# Replacements in a minibinder against Pathogenicity locus

The target is Pathogenicity locus.

Target sequence: MPTTGALRFTAPEREVLLATRGVGPKVVERLEQMGLHTLAALADADARDLLEQGARLSGSSCWKNSPQARAAIQAAIASALAHVDGTR

Starting binder sequence: SEEEKAALMARLFRSKFELRALERRRARGEGVPLAELKERARRLREMAREYRRVVPGHEEVHASIEETAERVLAR

Modelled complex:
Amino acid sequence: MPTTGALRFTAPEREVLLATRGVGPKVVERLEQMGLHTLAALADADARDLLEQGARLSGSSCWKNSPQARAAIQAAIASALAHVDGTR
Amino acid sequence: SEEEKAALMARLFRSKFELRALERRRARGEGVPLAELKERARRLREMAREYRRVVPGHEEVHASIEETAERVLAR
Repeated sequence: MPTTGALRFTAPEREVLLATRGVGPKVVERLEQMGLHTLAALADADARDLLEQGARLSGSSCWKNSPQARAAIQAAIASALAHVDGTR
Repeated sequence: SEEEKAALMARLFRSKFELRALERRRARGEGVPLAELKERARRLREMAREYRRVVPGHEEVHASIEETAERVLAR
């Protein structure tokens, strides 16, 4: 069995994120690329850190400075936090 | 393969975010020992150095992560 699978949200976790306004498949993919592939990990993250890292992955600061990207990341973190709290 | 390299980079990014999260907790007065921060930073630095050899073409990213670790270690 290969041990090097892609780091991805589970289907239920992906559903939580995609139900979040402003959070589409591209945002989810970017989070996975940054190793934030569980809601628990995302809940503990800082939006500024994620925007900064996302900009480095794209090779530009456009994503970092986008109000839409900032809102999406903030909403994703808030949704992850709410989910984690609700499943205690 | 390209998927394996992406997974390694994702693990490296995750480790950086975990260090940054621990820093934020310490800054909030949550009793995180400096030694714990430094241990995490040493592990991050070693991981970044190892991954730089295995995943070429991401020099700026690796350098940035090493700089983050070094800043913590200088405390």

All structures and effects described here come from computation, not from experimental measurement.

## Round 1: R24->Q

What happens when glutamine replaces R24 in the binder's first helix?

Prediction: Predicted affinity decreases. R24 forms a salt bridge with target D49, donates a hydrogen bond to the backbone of target D44 and rests against target D46. The shorter, uncharged glutamine only grazes D46, suggesting that this acidic patch favors a long, positive side chain. The starting design remains the parent sequence.

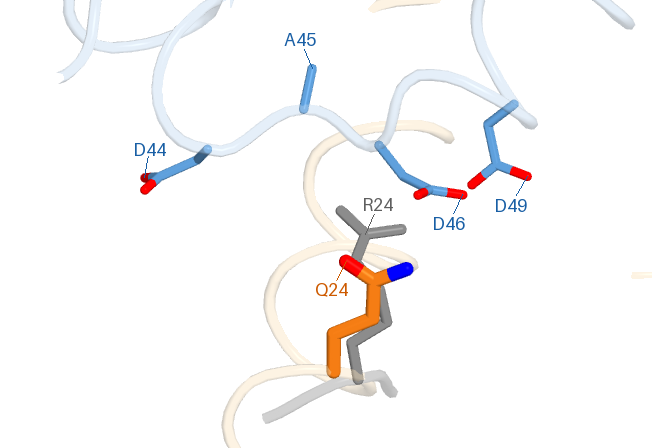
R24->Q near target D44, A45, D46 and D49, with the old side chain in gray, the new one in orange and target residues in blue. These views use one predicted model apiece and draw its polar contacts as dashes; the text counts only contacts that most of the models share.

## Round 2: R11->H

How does the binder respond to histidine in place of R11, also in helix 1?

Prediction: The replacement is predicted to be neutral. R11 only brushes target T3 and L7, and histidine makes no lasting contact, so there is apparently little to lose here. The parent sequence keeps R11.

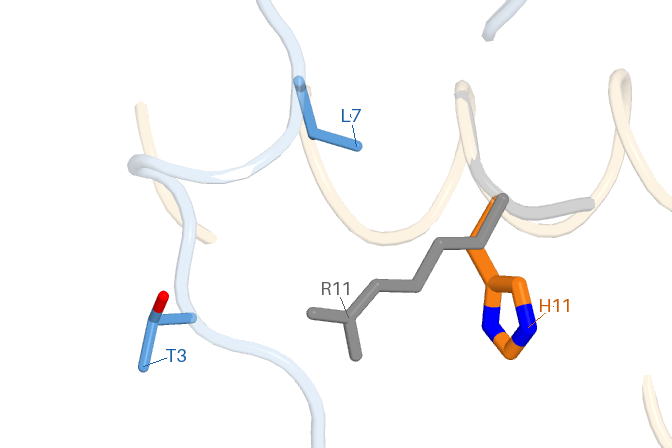
R11->H, shown with target T3 and L7.

## Round 3: E60->R

What does reversing the charge of E60 in binder helix 3 do?

Prediction: Predicted affinity decreases sharply, and the variant cannot be placed reliably on the target. E60 lies at the edge of contact with target R56. An arginine here would bring positive charges together, so repulsion is a plausible cause, though no dependable structure confirms it. The replacement is dropped.

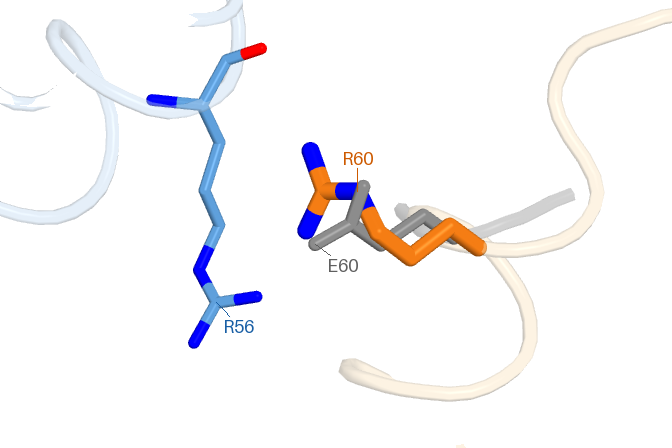
E60->R beside target R56, with the variant laid onto the pose of the parent sequence.

## Round 4: S64->Y

What follows when the small S64 in binder helix 3 becomes tyrosine?

Prediction: Predicted affinity is essentially unchanged. Serine hydrogen-bonds to target R56. Tyrosine instead lies against R56 and hydrogen-bonds to target E52, while binder V61 also meets R56. The new contacts seem to be worth about as much as the old, and S64 stays.

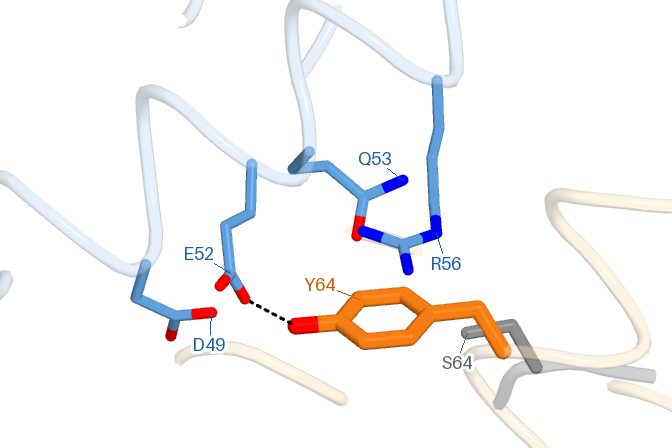
S64->Y among target D49, E52, Q53 and R56.

## Round 5: A7->R and F17->H

How do arginine at position 7 and histidine at position 17, both in binder helix 1, fare together?

Prediction: The pair is predicted to be deleterious. Position 7 only skims target G5 and L7 with either side chain. F17 nestles against target M34, L36, D49, L50 and Q53, whereas the smaller, more polar histidine loses M34 and Q53. Binder V61 gains contact with target R56. Poorer packing at position 17 is the likelier cause, but neither replacement is tested alone, and neither is kept.

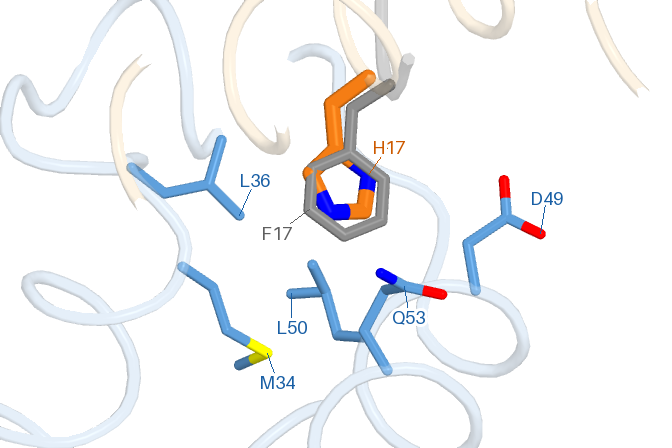
F17->H with target M34, L36, D49, L50 and Q53.

## Round 6: F17->N

What is the effect of a small, polar asparagine in place of binder F17?

Prediction: This replacement is predicted to be neutral. The ring's packing disappears, but asparagine hydrogen-bonds to the backbone of target M34, and binder V61 reaches target R56. Meanwhile, binder R14 loses its hydrogen bond to target G35, and binder R24 no longer rests on target D46. The gains may offset the losses, although the contacts do not fully explain the even result. F17 is retained.

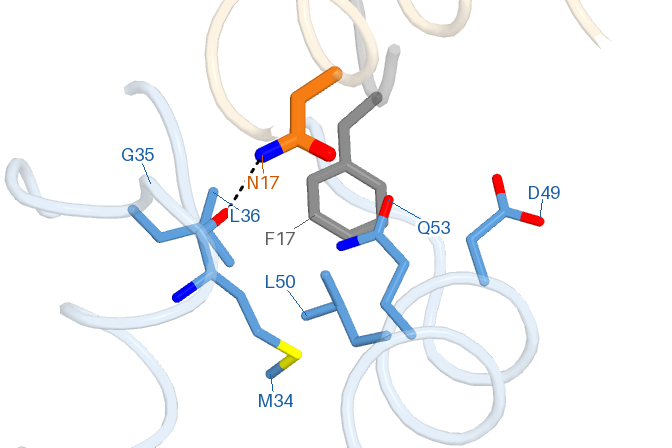
F17->N with target M34, G35, L36, D49, L50 and Q53.

## Round 7: F17->L

How does leucine compare with phenylalanine at binder position 17?

Prediction: With leucine, predicted affinity decreases. It still meets target L36, D49, L50 and Q53 but misses M34, although binder R14 gains a backbone hydrogen bond to that residue. Histidine also misses M34, while asparagine bonds to its backbone, so engaging M34 from position 17 may matter more than hydrophobicity alone. The parent sequence is unchanged.

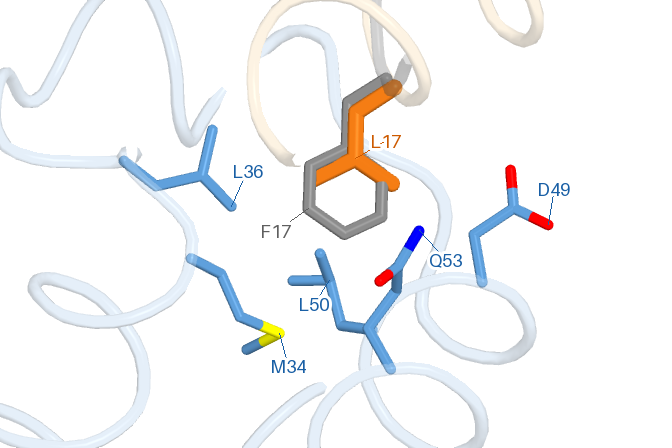
F17->L beside target M34, L36, D49, L50 and Q53.

## Round 8: H62->F

What comes of exchanging H62 in binder helix 3 for phenylalanine?

Prediction: The exchange is predicted to be beneficial. Neither side chain makes a persistent contact with the target, so the contacts offer no explanation. The more hydrophobic ring might help the binder's own helices settle together, but that is conjecture. H62->F enters the parent sequence.

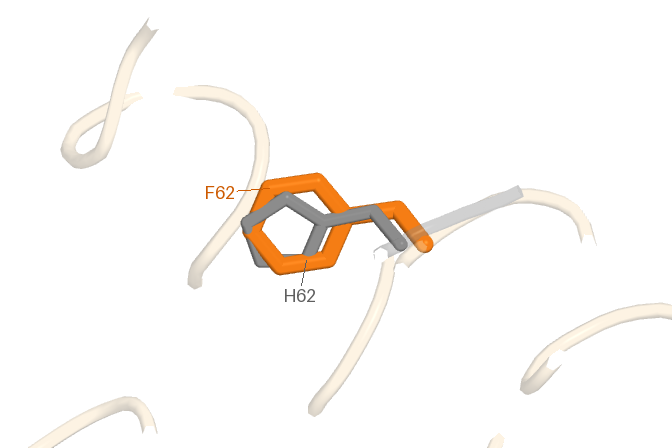
H62->F, with no target residue near enough to be drawn.

## Round 9: F13->H and F17->L

What happens when F13 and F17 in binder helix 1 become histidine and leucine, respectively?

Prediction: The combination is predicted to be strongly deleterious, and no trustworthy bound arrangement emerges. In the parent sequence, F13 covers target M34, Q53 and L57, while F17, one turn away, shares M34 and Q53. Leucine at position 17 is already unfavorable in round 7, and altering both rings may leave too little hydrophobic surface to seat the helix. Both replacements are discarded.

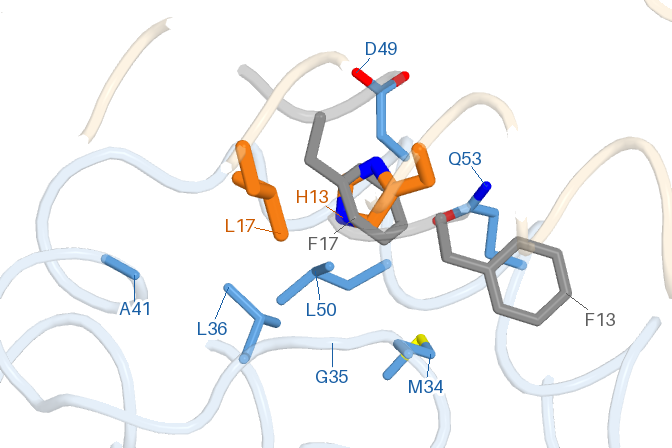
F13->H and F17->L with target M34, G35, L36, A41, D49, L50 and Q53.

## Round 10: A7->R and A10->E

How does the binder fare with arginine at position 7 and glutamate at position 10 of helix 1?

Prediction: Predicted affinity decreases. Binder A10 lightly contacts target L7 and the stretch from E32 to G35. Glutamate forms a salt bridge with target R8 and leans on Q33, while binder position 7 trades a faint contact with target L7 for faint ones with T3 and G5. These contacts do not explain the loss, though crowding or the nearby charge of target E32 could contribute. The pair is not kept.

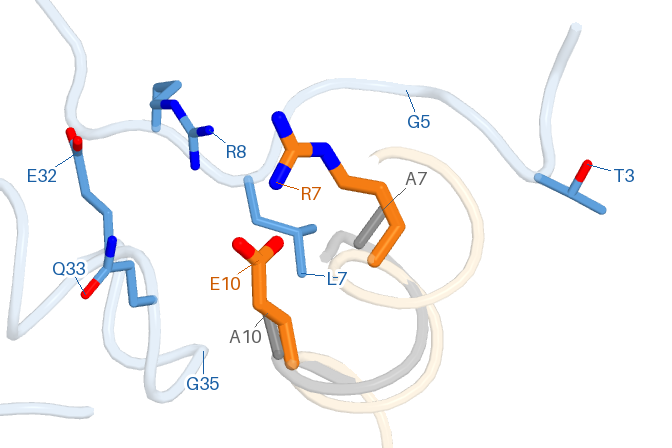
A7->R and A10->E with target T3, G5, L7, R8, E32, Q33 and G35.

## Round 11: A10->K and R11->M

What about lysine at binder position 10, with methionine next door at position 11?

Prediction: Predicted affinity decreases steeply. Lysine presses against target L7, E32 and Q33, which alanine only skirts, and methionine gives up the marginal contacts of R11 with target T3 and L7. Since position 11 tolerates histidine, a lack of room at position 10 is a reasonable guess that also fits round 10. Neither round isolates that position, however. The parent sequence stands.

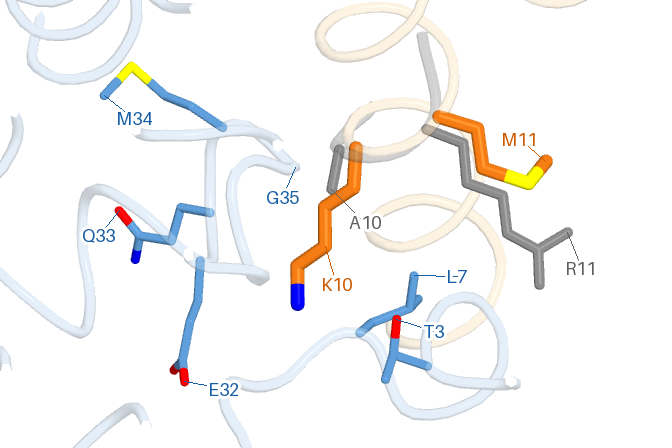
A10->K and R11->M with target T3, L7, E32, Q33, M34 and G35.

## Round 12: E46->R

What does a charge reversal at E46 in binder helix 2 bring?

Prediction: It is predicted to be neutral. Neither glutamate nor arginine engages the target from this position, which probably explains why the charge matters so little. The binder keeps E46.

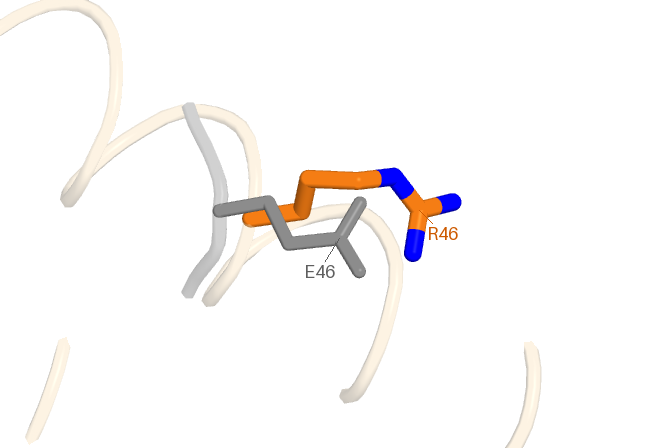
E46->R, with no target residue close enough to appear.

## Round 13: R14->M

How does methionine perform in place of R14 in binder helix 1?

Prediction: Methionine is predicted to be highly deleterious. In the current parent sequence, R14 lies along a target loop and hydrogen-bonds to H37 and the backbone of G35. Methionine contacts target G35, L36 and A41, but its side chain cannot donate hydrogen bonds. Nonpolar contact appears to be a poor substitute on this loop, and R14 stays.

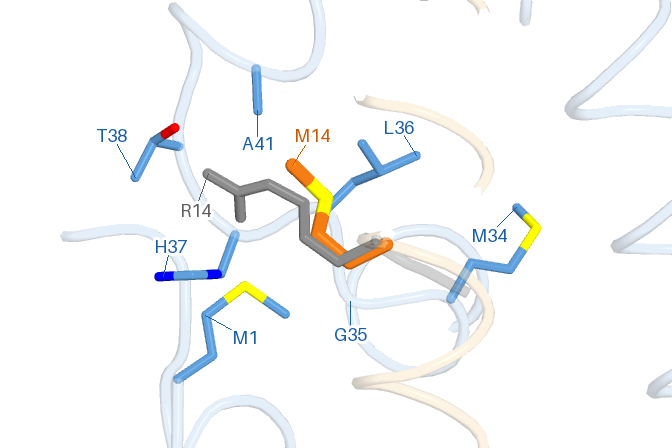
R14->M near target M1, M34, G35, L36, H37, T38 and A41.

## Round 14: K16->F and F17->P

What results from phenylalanine at position 16 and proline at position 17 of binder helix 1?

Prediction: There is a large decrease in predicted affinity, and the binder's placement becomes uncertain. The pair removes both the lysine that hydrogen-bonds to target Q53 and the ring that sits on target M34, L36 and L50. Proline also lacks the backbone NH needed for helical hydrogen bonding, making it a natural suspect, though this round cannot separate the replacements. The pair is set aside.

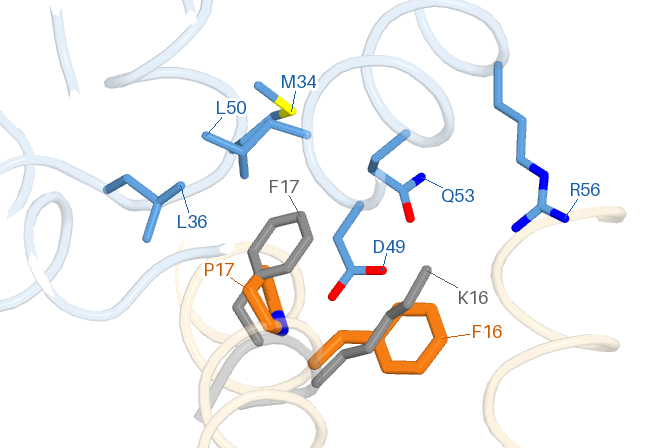
K16->F and F17->P laid onto the pose of the parent sequence, with target M34, L36, D49, L50, Q53 and R56.

## Round 15: F17->Y

What difference does adding a hydroxyl group to binder F17 make?

Prediction: Tyrosine is predicted to be severely deleterious, leaving no reliable model of the complex. The phenylalanine ring fits among target M34, L36, D49, L50 and Q53. That site may have no room for a longer ring with a polar tip, even though it accepts the short, polar asparagine. The parent sequence keeps F17.

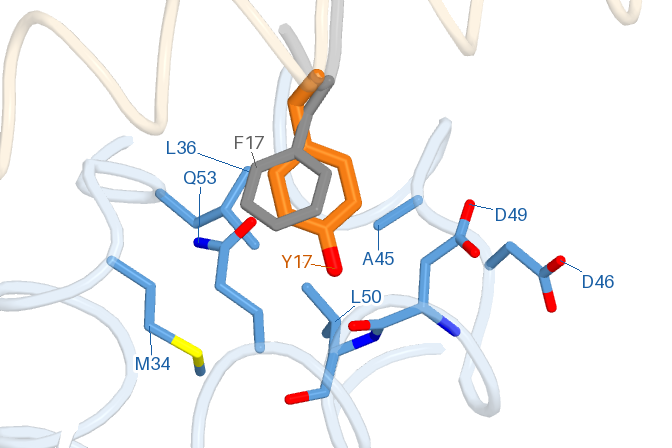
F17->Y with target M34, L36, A45, D46, D49, L50 and Q53.

## Round 16: K16->R and A63->R

How do arginines at binder position 16 in helix 1 and position 63 in helix 3 affect the design?

Prediction: Together they are predicted to be deleterious. K16 hydrogen-bonds to target Q53 but sits near the positive charge of target R56. Arginine loses the bond and keeps the potential repulsion, while position 63 stays clear of the target before and after. This points toward position 16 without excluding an indirect effect of A63->R. Neither is carried forward.

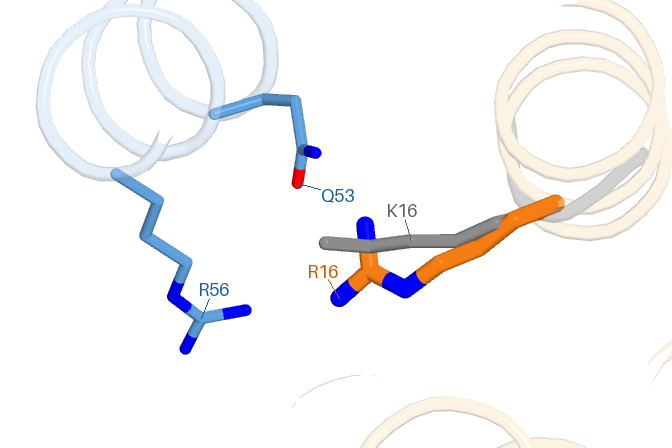
K16->R beside target Q53 and R56.

## Round 17: R24->L

What happens with a hydrophobic leucine at binder position 24?

Prediction: Predicted affinity decreases. Leucine keeps contact with target D46 but loses the bonds to D49 and the backbone of D44. Nearby contacts shift as well: binder K16 leaves target Q53 and takes over the salt bridge to D49 from binder R20. Binder A21 meets target D44, and binder R14 gains a backbone hydrogen bond with target M34. As with glutamine, losing arginine's grip on the acidic patch is the likely cost, and R24 remains.

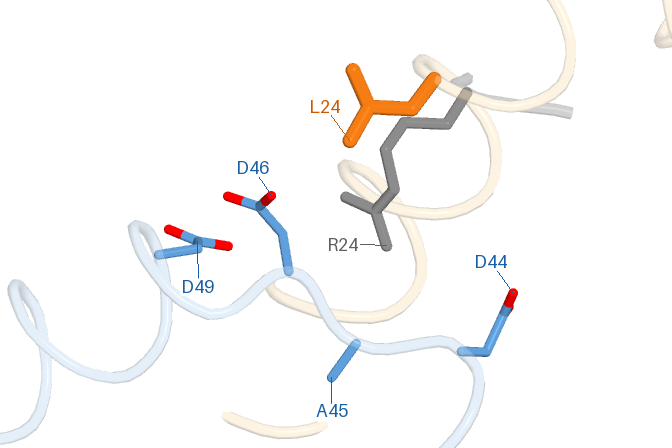
R24->L near target D44, A45, D46 and D49.

## Round 18: F13->V and A74->R

What is the effect of valine at position 13 in binder helix 1, together with arginine at position 74 in helix 3?

Prediction: Predicted affinity increases. Valine still contacts target M34 and Q53 but no longer reaches L57, and position 74 does not engage the target with either side chain. Elsewhere, the backbones of binder R14 and target M34 form a hydrogen bond, and binder S64 settles against target R56. A smaller residue at position 13 may let the helix sit closer, but the gain cannot be assigned to either replacement alone. Both join the parent sequence.

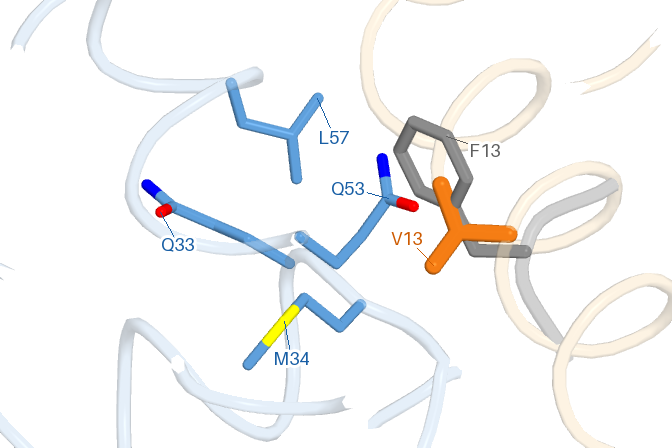
F13->V with target Q33, M34, Q53 and L57.

## Round 19: K16->F

How does phenylalanine at binder position 16 fare as a single replacement?

Prediction: It is predicted to be beneficial. The ring lies against target Q53 in place of lysine's hydrogen bond, and the positive charge near target R56 is gone. Binder S64 now hydrogen-bonds to Q53, and binder R20 adds close contact with target D49. Relief of repulsion and added packing may both help, consistent with the poorer result when arginine occupies this position. The loss in round 14 therefore probably reflects the proline, although the parent sequence differs. K16->F is kept.

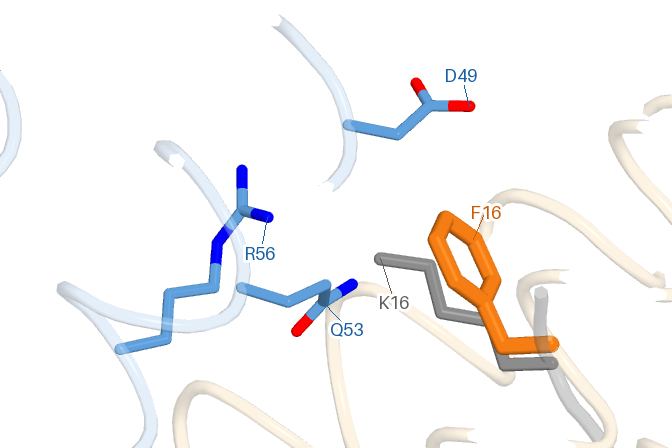
K16->F beside target D49, Q53 and R56.

## The design with F13->V, K16->F, H62->F and A74->R

The best design overall carries these four replacements. Its predicted affinity is far higher than that of the starting binder, and its interface is modelled with confidence.

Final binder sequence: SEEEKAALMARLVRSFFELRALERRRARGEGVPLAELKERARRLREMAREYRRVVPGHEEVFASIEETAERVLRR

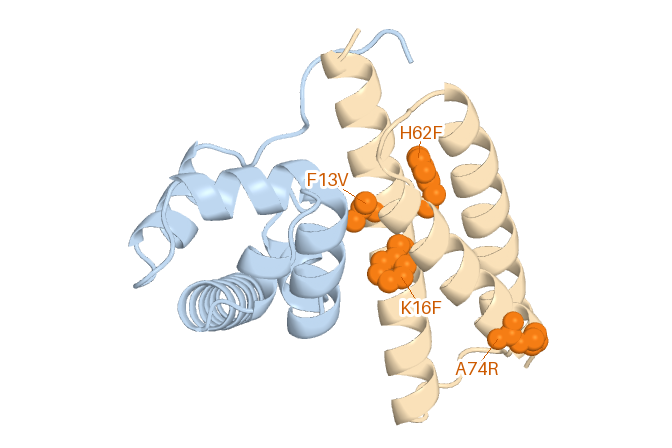
The whole final complex, with the target in pale blue, the binder in pale orange and the side chains that differ from the start as orange spheres.

## What this target wants from a binder

The predictions favor an interface carried mainly by binder helix 1. At its center, F17 fills the site around target M34, L36 and L50, and only asparagine matches it among the alternatives tried. Nonpolar binder residues flank it, with a compact V13 on target M34, F16 on target Q53 and M9 on target L57.

Around this center, the predictions favor arginine where the target offers backbone oxygens or acidic side chains. Binder R14 holds the target loop at G35, R20 and R24 pair with target D49, and R25 pairs with target D44. Binder H58, E60, V61 and S64 cover the area around target Q53, R56 and L57. Binder F62 is also favored, for reasons the contacts do not reveal.

The predictions argue against positive charge near target R56, as at binder positions 16 and 60, and against giving up binder R14 or R24. They disfavor leucine and especially tyrosine at binder position 17. On the weaker evidence of paired replacements, they also favor avoiding histidine or proline there and keeping binder position 10 small.